# Side-chain edits in a minibinder against a pilin assembly protein

The target was a pilin assembly protein from Gammaproteobacteria, or possibly one domain of it. Its binding site combined a helical surface with neighboring strands and loops.

Target sequence: MKASELLRHWEKEFGEPLSATHYELPLNVKDAARLEALAEMFPGSSKERILRDLVSAALSDLTSGFPYVAGDKVVAQDEEGYPVFEDIGPTPQFLQLTRKHLNSLQKGKH

Starting minibinder, 86 residues: GVESLLKWMESVYKKVGSVLPSNVESDLRAALAGDDAALNEFARQFSDQVYDAMKGHSEDQKQEAQYEVKTELMNRLPRLHKELSQ

Here is the predicted structure of the unmutated complex.
């Protein structure tokens, strides 16, 4: 295994930096039982890591599925020169708010 | 056409220092043979792959690229799909 491959593996395993903010979330009994079962099936992981990965995957799936909704205003051209219309769906606001909160959370990591 | 879109997708990966995954062409052709939902799902999946390939970039850069790639695909895929259906 080359060192560059190991570095990429560690970046994936350790992921992006954790927020200083901790969240407490009681799980219903069924979900808690499922999490316990997964931790036993995959003893090289932990309940905390499994839950963290699941939340990250769910957030990614939910937000990447936001629809592009074409408005009436042309804001660009595509690579073939056809007009690209303003997105009046949820994505622009989501990106703006994500950037705002990312900046705020990174300040707490000084 | 399909080939010009594939060239563009290759150029996107080249810009982020990676190589277009080998299954992209077959996935694209399968999406173009499907319906609007298949086109949307391909655009989402490919833009997610571009995001994941941008290791070392800032979060702002990754999200902007992901959105721009998805937007480009959603603009071109329906047009190409209609062309191939004729």
């Amino acid at each position: 295994m080359k060192a560059s491959e190991l570095l990429r593996h560690w970046e994936k395993e350790f992921g992006e930096p954790l927020s200083a903010t901790h969240y407490e979330l009681p799980l219903n009994v069924k979900d808690a039982a499922r999490l316990e079962a997964l931790a036993e099936m995959f003893p090289g992981s932990s309940k905390e890591r499994i839950l963290r990965d699941l939340v990250s995957a769910a957030l990614s799936d939910l937000t990447s599925g936001f629809p592009y909704v074409a408005g009436d205003k042309v804001v660009a051209q595509d690579e073939e020169g056809y007009p690209v219309f303003e997105d009046i769906g949820p994505t622009p606001q989501f990106l703006q708010l994500t950037r705002k909160h990312l900046n705020s959370l990174q300040k707490g990591k000084h | 056409g399909v080939e010009s879109l594939l060239k563009w997708m290759e150029s996107v990966y080249k810009k982020v220092g990676s190589v277009l995954p080998s299954n992209v062409e077959s996935d694209l052709r399968a999406a173009l043979a499907g319906d609007d939902a298949a086109l949307n799902e391909f655009a989402r999946q490919f833009s997610d792959q571009v995001y994941d390939a941008m290791k070392g970039h800032s979060e702002d850069q990754k999200q902007e690229a992901q959105y721009e790639v998805k937007t480009e695909l959603m603009n071109r895929l329906p047009r190409l799909h209609k062309e191939l259906s004729q």

All structures here were modeled, so every effect on binding is a prediction rather than a measurement.

The binder initially made most of its contacts through helix 4, which ran from target Leu95, Arg99 and Leu102 to an acidic stretch at target Asp78, Glu79 and Glu80. Each variant was made from, and compared with, the best design so far, called the parent.

## E72Q

E72Q underperformed the parent in silico. Binder Glu72, on helix 4, had rested against target Asp78 and Glu79 and hydrogen-bonded to the Glu79 backbone. Glutamine removed a negative charge close to Asp78, which might seem helpful, but the variant could not be placed reliably, and the old contacts did not explain the loss.

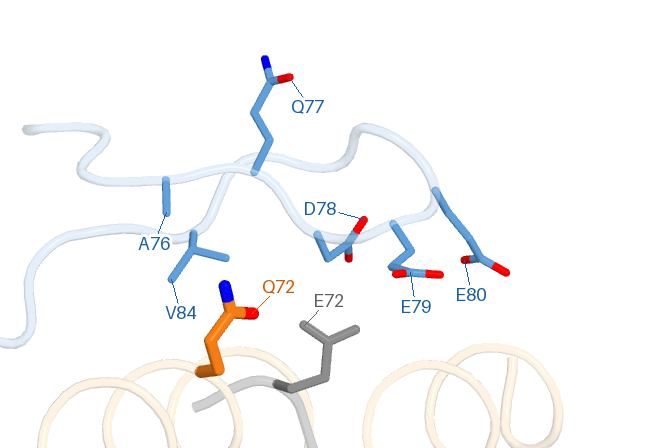
E72Q near target Asp78, Glu79 and Glu80, with the old side chain gray, the new one orange and target residues blue. Dashes in these pictures mark polar contacts in a single prediction; the description keeps to bonds found in a majority of the models.

## N75L

With N75L, computed binding went down sharply. Binder Asn75, on helix 4, had hydrogen-bonded to target Asp78 and the backbone of Pro83. Leucine is similar in size but its side chain cannot make such bonds, a plausible reason why no dependable complex emerged.

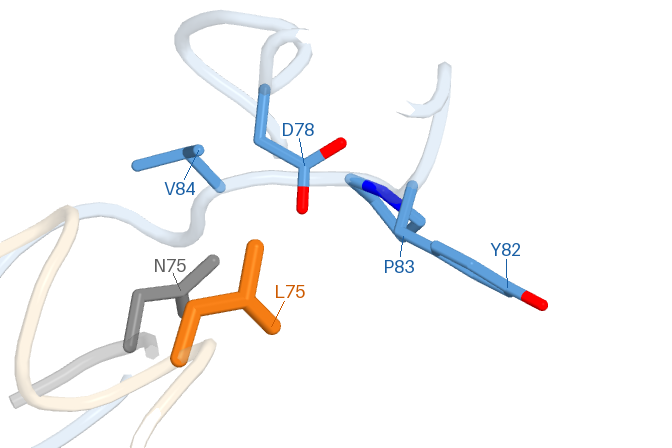
N75L beside target Asp78, Tyr82, Pro83 and Val84.

## S4N+E72N

The S4N+E72N variant underperformed by a wide margin in silico. Binder Ser4, on helix 1, had only grazed target Glu80, while Glu72 had reached the target's Glu79 backbone. The shorter asparagine may have fallen short of that backbone, but the pose was uncertain and the edits were not separated.

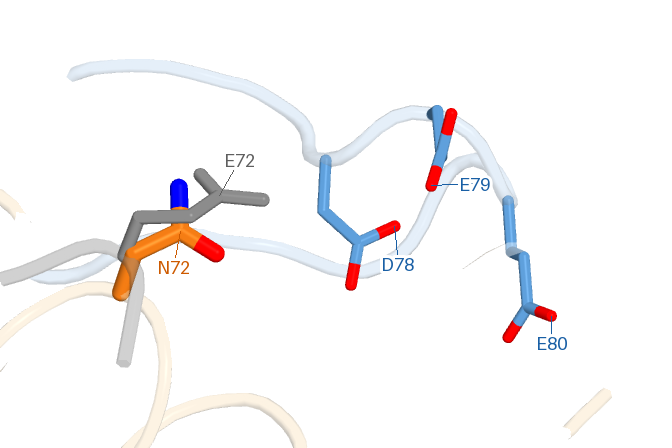
E72N facing target Asp78, Glu79 and Glu80.

## R44M+D60E

Computed binding fell steeply with R44M+D60E. Binder Arg44, on helix 3, had lain against target Ser64, and binder Asp60, on helix 4, had formed a salt bridge with target Arg99. Methionine removed a positive charge and glutamate lengthened an acid. Without a trustworthy pose, neither could be singled out.

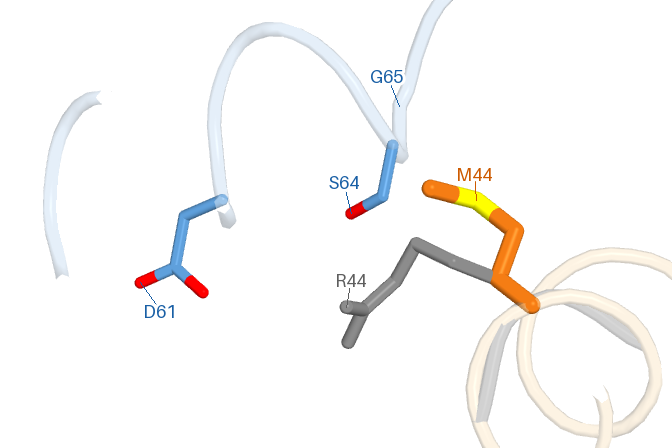
R44M near target Asp61, Ser64 and Gly65, with the variant laid onto the parent's pose.

## Y67L+R76K

Y67L+R76K, both on helix 4, greatly underperformed in silico. Binder Tyr67 had hydrogen-bonded to target Asp87 and contacted Thr91 and Leu95, while binder Arg76 had paired with target Glu80. Leucine dropped the ring and hydroxyl, and lysine kept the charge with less reach. Either could have mattered, as the new arrangement was unresolved.

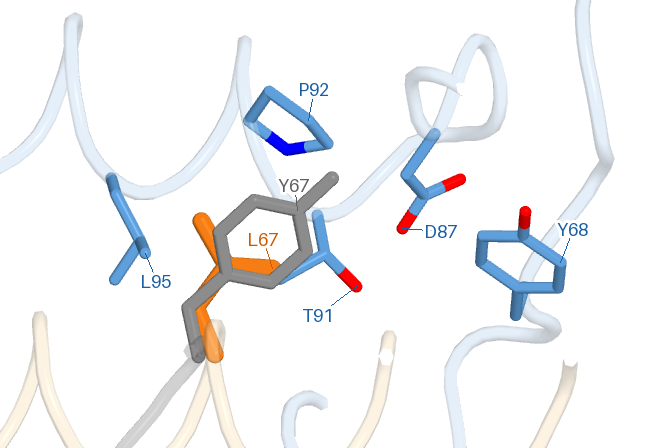
Y67L among target Asp87, Thr91 and Leu95.

## K55E+N75W

For K55E+N75W, computed binding went far down. Lys55, in a binder loop, had only brushed target Glu11. Reversing its charge may have introduced repulsion, while tryptophan put a bulky ring where binder Asn75 had made hydrogen bonds. No reliable model distinguished these possibilities.

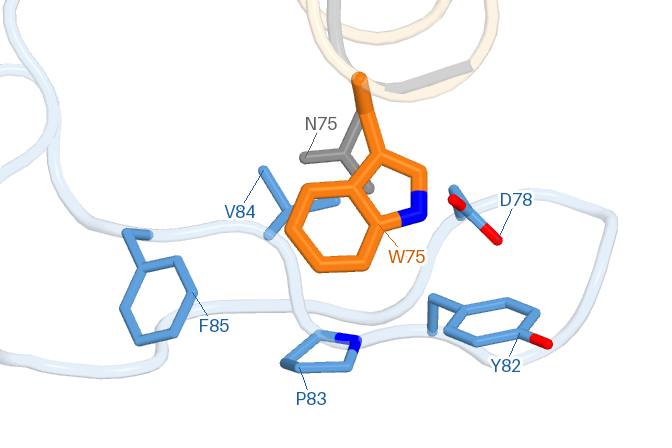
N75W near target Asp78, Pro83 and Val84, with the variant superimposed on the parent's pose.

## D60M

D60M outperformed the parent in silico. Binder Met60 gave up the aspartate's salt bridge to target Arg99 and instead lay across Thr98, Arg99 and Leu102. Meanwhile, binder Glu64 took up a salt bridge with that arginine. The target helix apparently suited a flexible nonpolar side chain here, with a neighbor attending to the charge. D60M was carried forward.

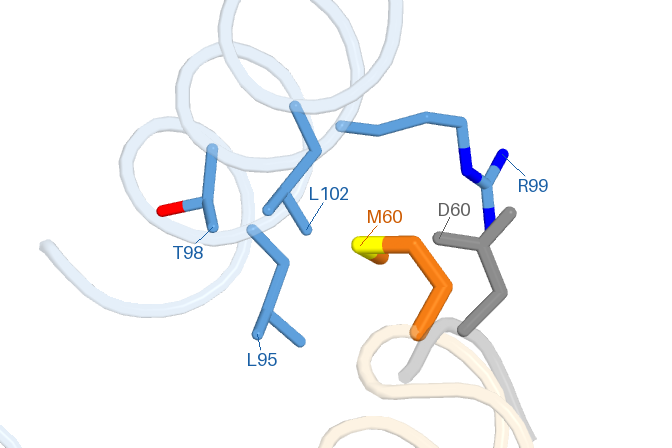
D60M against target Thr98, Arg99 and Leu102.

## P78Y

P78Y left computed binding essentially unchanged. Binder Pro78, on helix 4, had no lasting target contact, whereas tyrosine reached target Tyr68 and Ala70. Binder Asn40 also engaged target Pro67 and the Tyr68 backbone, and binder Tyr67 met target Pro92.

Losses elsewhere may have offset these gains: target Glu79 lost its contact with binder Trp8 and its backbone bond to binder Glu72, and binder Glu59 left target Leu102. The parent stayed as it was.

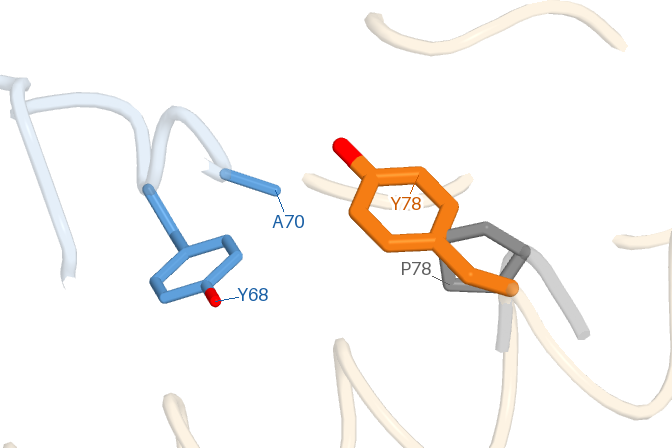
P78Y beside target Tyr68 and Ala70, with the old binder laid onto the new pose.

## R76K

On its own, R76K underperformed in silico. Binder Arg76 had made a salt bridge with target Glu80, and the lysine variant had no well-defined pose. Positive charge alone seemed insufficient in this parent, perhaps because arginine's longer, broader tip fitted the local geometry.

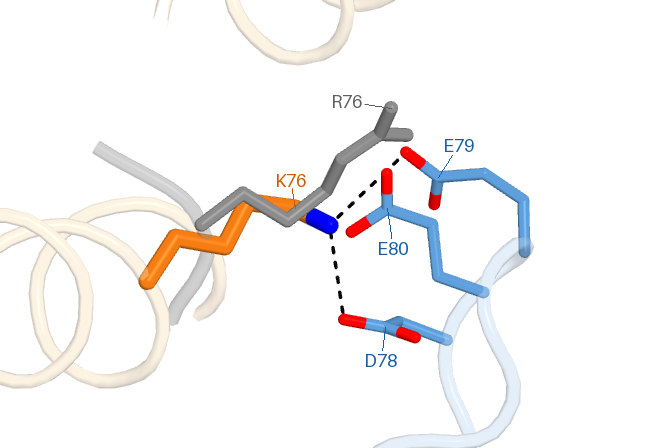
R76K near target Asp78, Glu79 and Glu80.

## E72R+R76Q

E72R+R76Q sent computed binding down markedly. Arginine at binder position 72 might have complemented the target's acidic stretch, but it replaced the glutamate bonded to the target's Glu79 backbone. Neutral Gln76 also could not keep the salt bridge to target Glu80. The complex was too uncertain to apportion the loss.

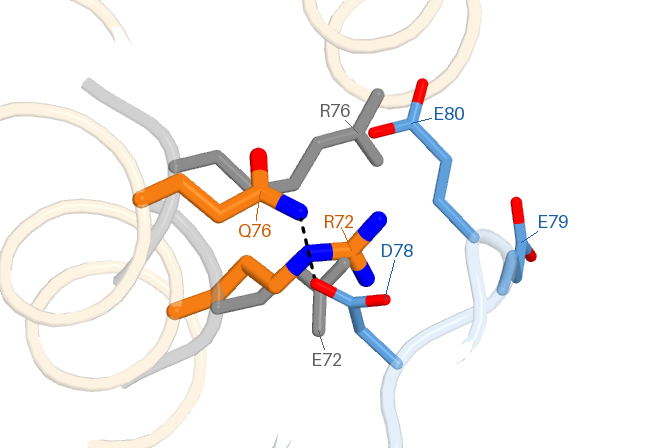
E72R+R76Q opposite target Asp78, Glu79 and Glu80.

## Q63M+Y67A

Computed binding went up with Q63M+Y67A. On helix 4, binder Gln63 had only skimmed target Leu95 and Thr98, while methionine settled against both and against Phe94, a largely nonpolar patch. Binder Ala67 lost the tyrosine's hydrogen bond to target Asp87 and kept just faint contact with Thr91 and Leu95.

Elsewhere, binder Gly1 and Ser4 gained hydrogen bonds to target Glu80, and binder Glu72 moved clear of the like-charged target Asp78. Removing the large ring may have let the binder reseat, but neither edit was tested alone. Both were kept.

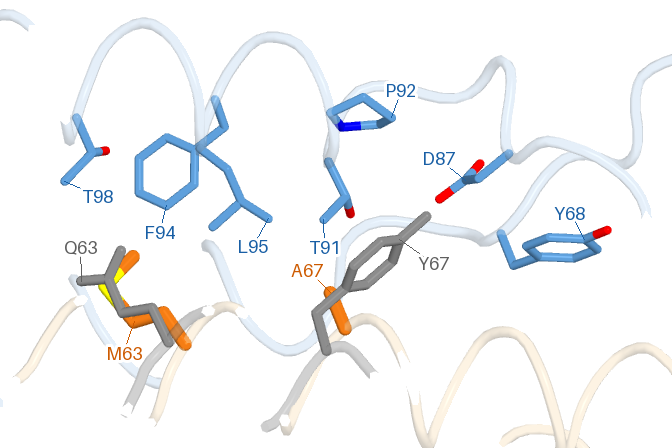
Q63M+Y67A beside target Asp87, Thr91, Phe94, Leu95 and Thr98.

## M60Y+N75F

In silico, M60Y+N75F underperformed heavily. In this parent, binder Asn75 hydrogen-bonded to target Tyr68 and the Phe85 backbone and touched Val84. Phenylalanine could not reproduce those bonds, and a rigid tyrosine may have fitted target Thr98, Arg99 and Leu102 less well than binder Met60 had. No credible pose was available to check either idea.

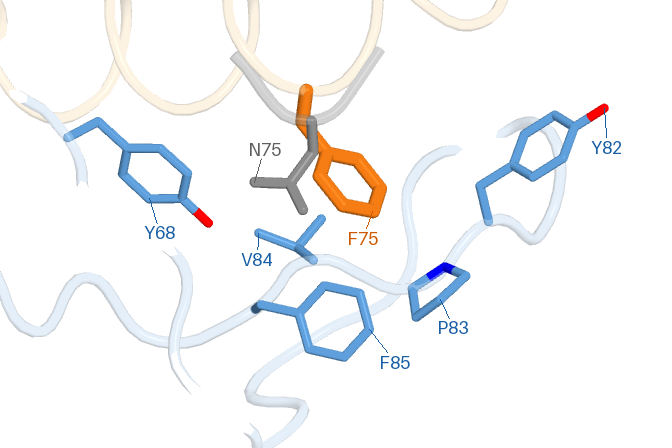
N75F among target Tyr68, Val84 and Phe85.

## M74I+N75E

M74I+N75E brought a large drop in computed binding. Binder Met74, on helix 4, had leaned on target Tyr68, which also bonded to binder Asn75. Isoleucine added branching near the backbone, and glutamate replaced an amide with an acid that cannot normally donate a hydrogen bond. Either may have disturbed this patch, though the variant's placement was unclear.

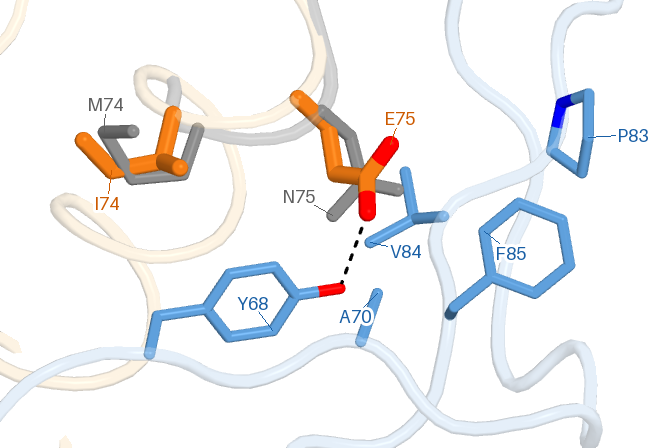
M74I+N75E around target Tyr68, Val84 and Phe85.

## N40Q+R76K

The N40Q+R76K variant outperformed the parent in silico. Binder Asn40, on helix 3, had lacked a persistent contact, and the longer glutamine reached target Pro67. Binder Arg76 had by now paired with target Asp78, and lysine bridged to both Asp78 and Glu79, although binder Glu72 came close to the latter's like charge.

R76K alone had lowered computed binding in an earlier parent, so the gain could reflect Gln40, the lysine's changed surroundings, or both. The pair was carried forward.

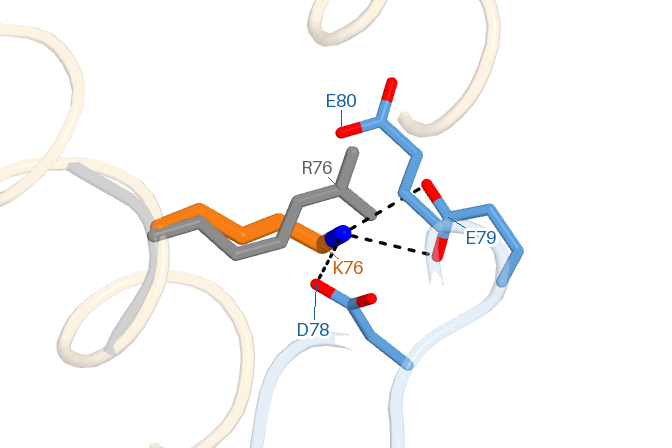
R76K alongside target Asp78, Glu79 and Glu80.

## K70E

After K70E, computed binding went down dramatically. Binder Lys70, on helix 4, had hydrogen-bonded to the backbone of target Ser64 and Phe66. Glutamate made only glancing contact there, and binder Arg44 also lost touch with target Ser64. Backbone carbonyl oxygens welcome a positively charged donor, which probably explains why an acid fared so poorly.

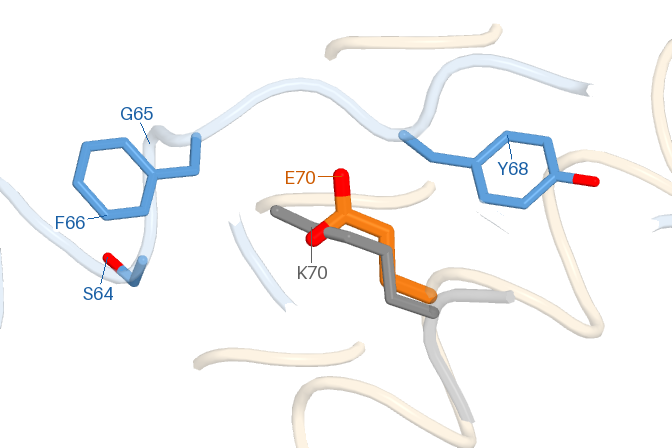
K70E next to target Ser64, Gly65, Phe66 and Tyr68.

## M60E

M60E underperformed in silico. Binder Glu60 formed a salt bridge with target Arg99 but lost methionine's contacts with Thr98 and Leu102, and binder Glu64 lost its own bridge to that arginine. The variant apparently traded one ion pair for another while giving up nonpolar contact.

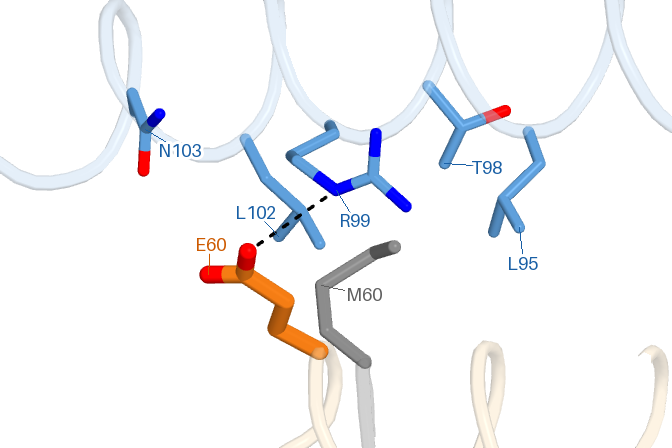
M60E facing target Thr98, Arg99 and Leu102.

## N75S

N75S lowered computed binding. Serine still touched target Val84 but lost the asparagine's hydrogen bonds to target Tyr68 and the Phe85 backbone. Although polar, it was probably too short to span those partners.

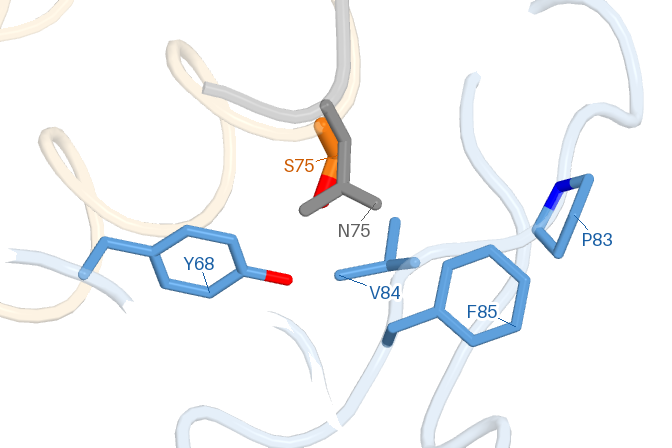
N75S near target Tyr68, Val84 and Phe85.

## P78Y in a later parent

This time, P78Y outperformed the parent in silico. Tyrosine again rested against target Tyr68, where proline had made no stable contact, and now nothing was lost elsewhere. That may be why the added aromatic contact paid off in this background. The edit was retained.

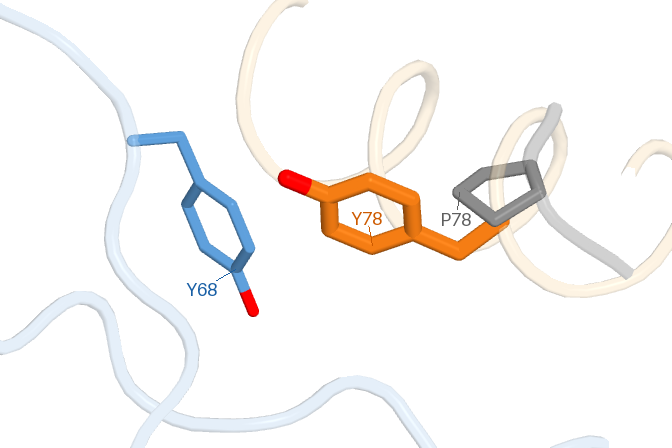
P78Y beside target Tyr68.

## Q40V

Computed binding went down with Q40V. In this parent, binder Gln40 touched target Pro67 and hydrogen-bonded to the Tyr68 backbone. The short, nonpolar valine did neither. Binder Met63 also lost contact with target Phe94 and Leu95, suggesting that the effect spread beyond helix 3.

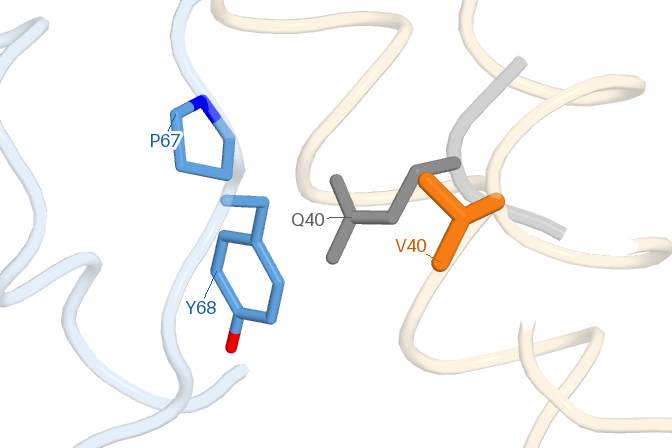
Q40V near target Pro67 and Tyr68.

## The highest-ranked design

The best design carried N40Q+D60M+Q63M+Y67A+R76K+P78Y. It far outperformed the start in silico, and its interface was predicted with confidence.

Final sequence: GVESLLKWMESVYKKVGSVLPSNVESDLRAALAGDDAALQEFARQFSDQVYDAMKGHSEMQKMEAQAEVKTELMNKLYRLHKELSQ

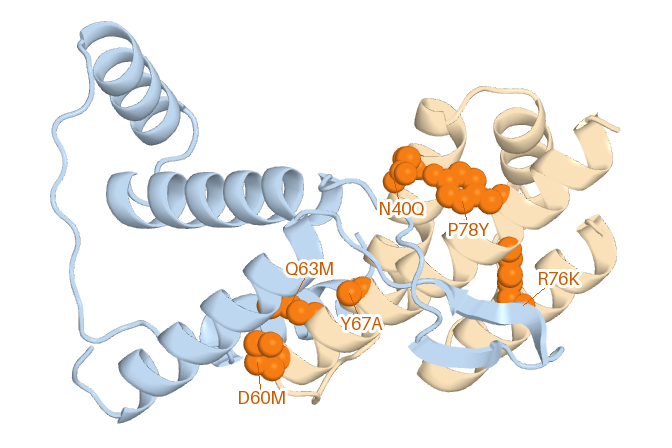
The whole final complex, with the target pale blue, the binder pale orange and side chains that differ from the start as orange spheres.

## What this target wants from a binder

Along the target helix from Phe94 to Leu102, the predictions favored flexible nonpolar side chains: methionine at binder position 60, and methionine at 63 together with a small alanine at 67. Binder Glu64 supplied the partner for target Arg99.

Around the target's Ser64 to Tyr68 segment and the nearby strand, they favored well-placed hydrogen bonds from binder Lys70, Asn75 and Gln40, each reaching the target backbone. Binder Thr71, Met74 and an aromatic Tyr78 gathered around target Tyr68. The target's acidic stretch was met by positive charges at binder positions 76 and 79, with no general preference for lysine over arginine established at 76.

The predictions argued against an acid at binder position 60 or 70, valine at 40, and replacing Asn75, although only leucine and serine were tested there alone. No variant that replaced binder Glu72 was favored either, despite its acidic neighbors on the target.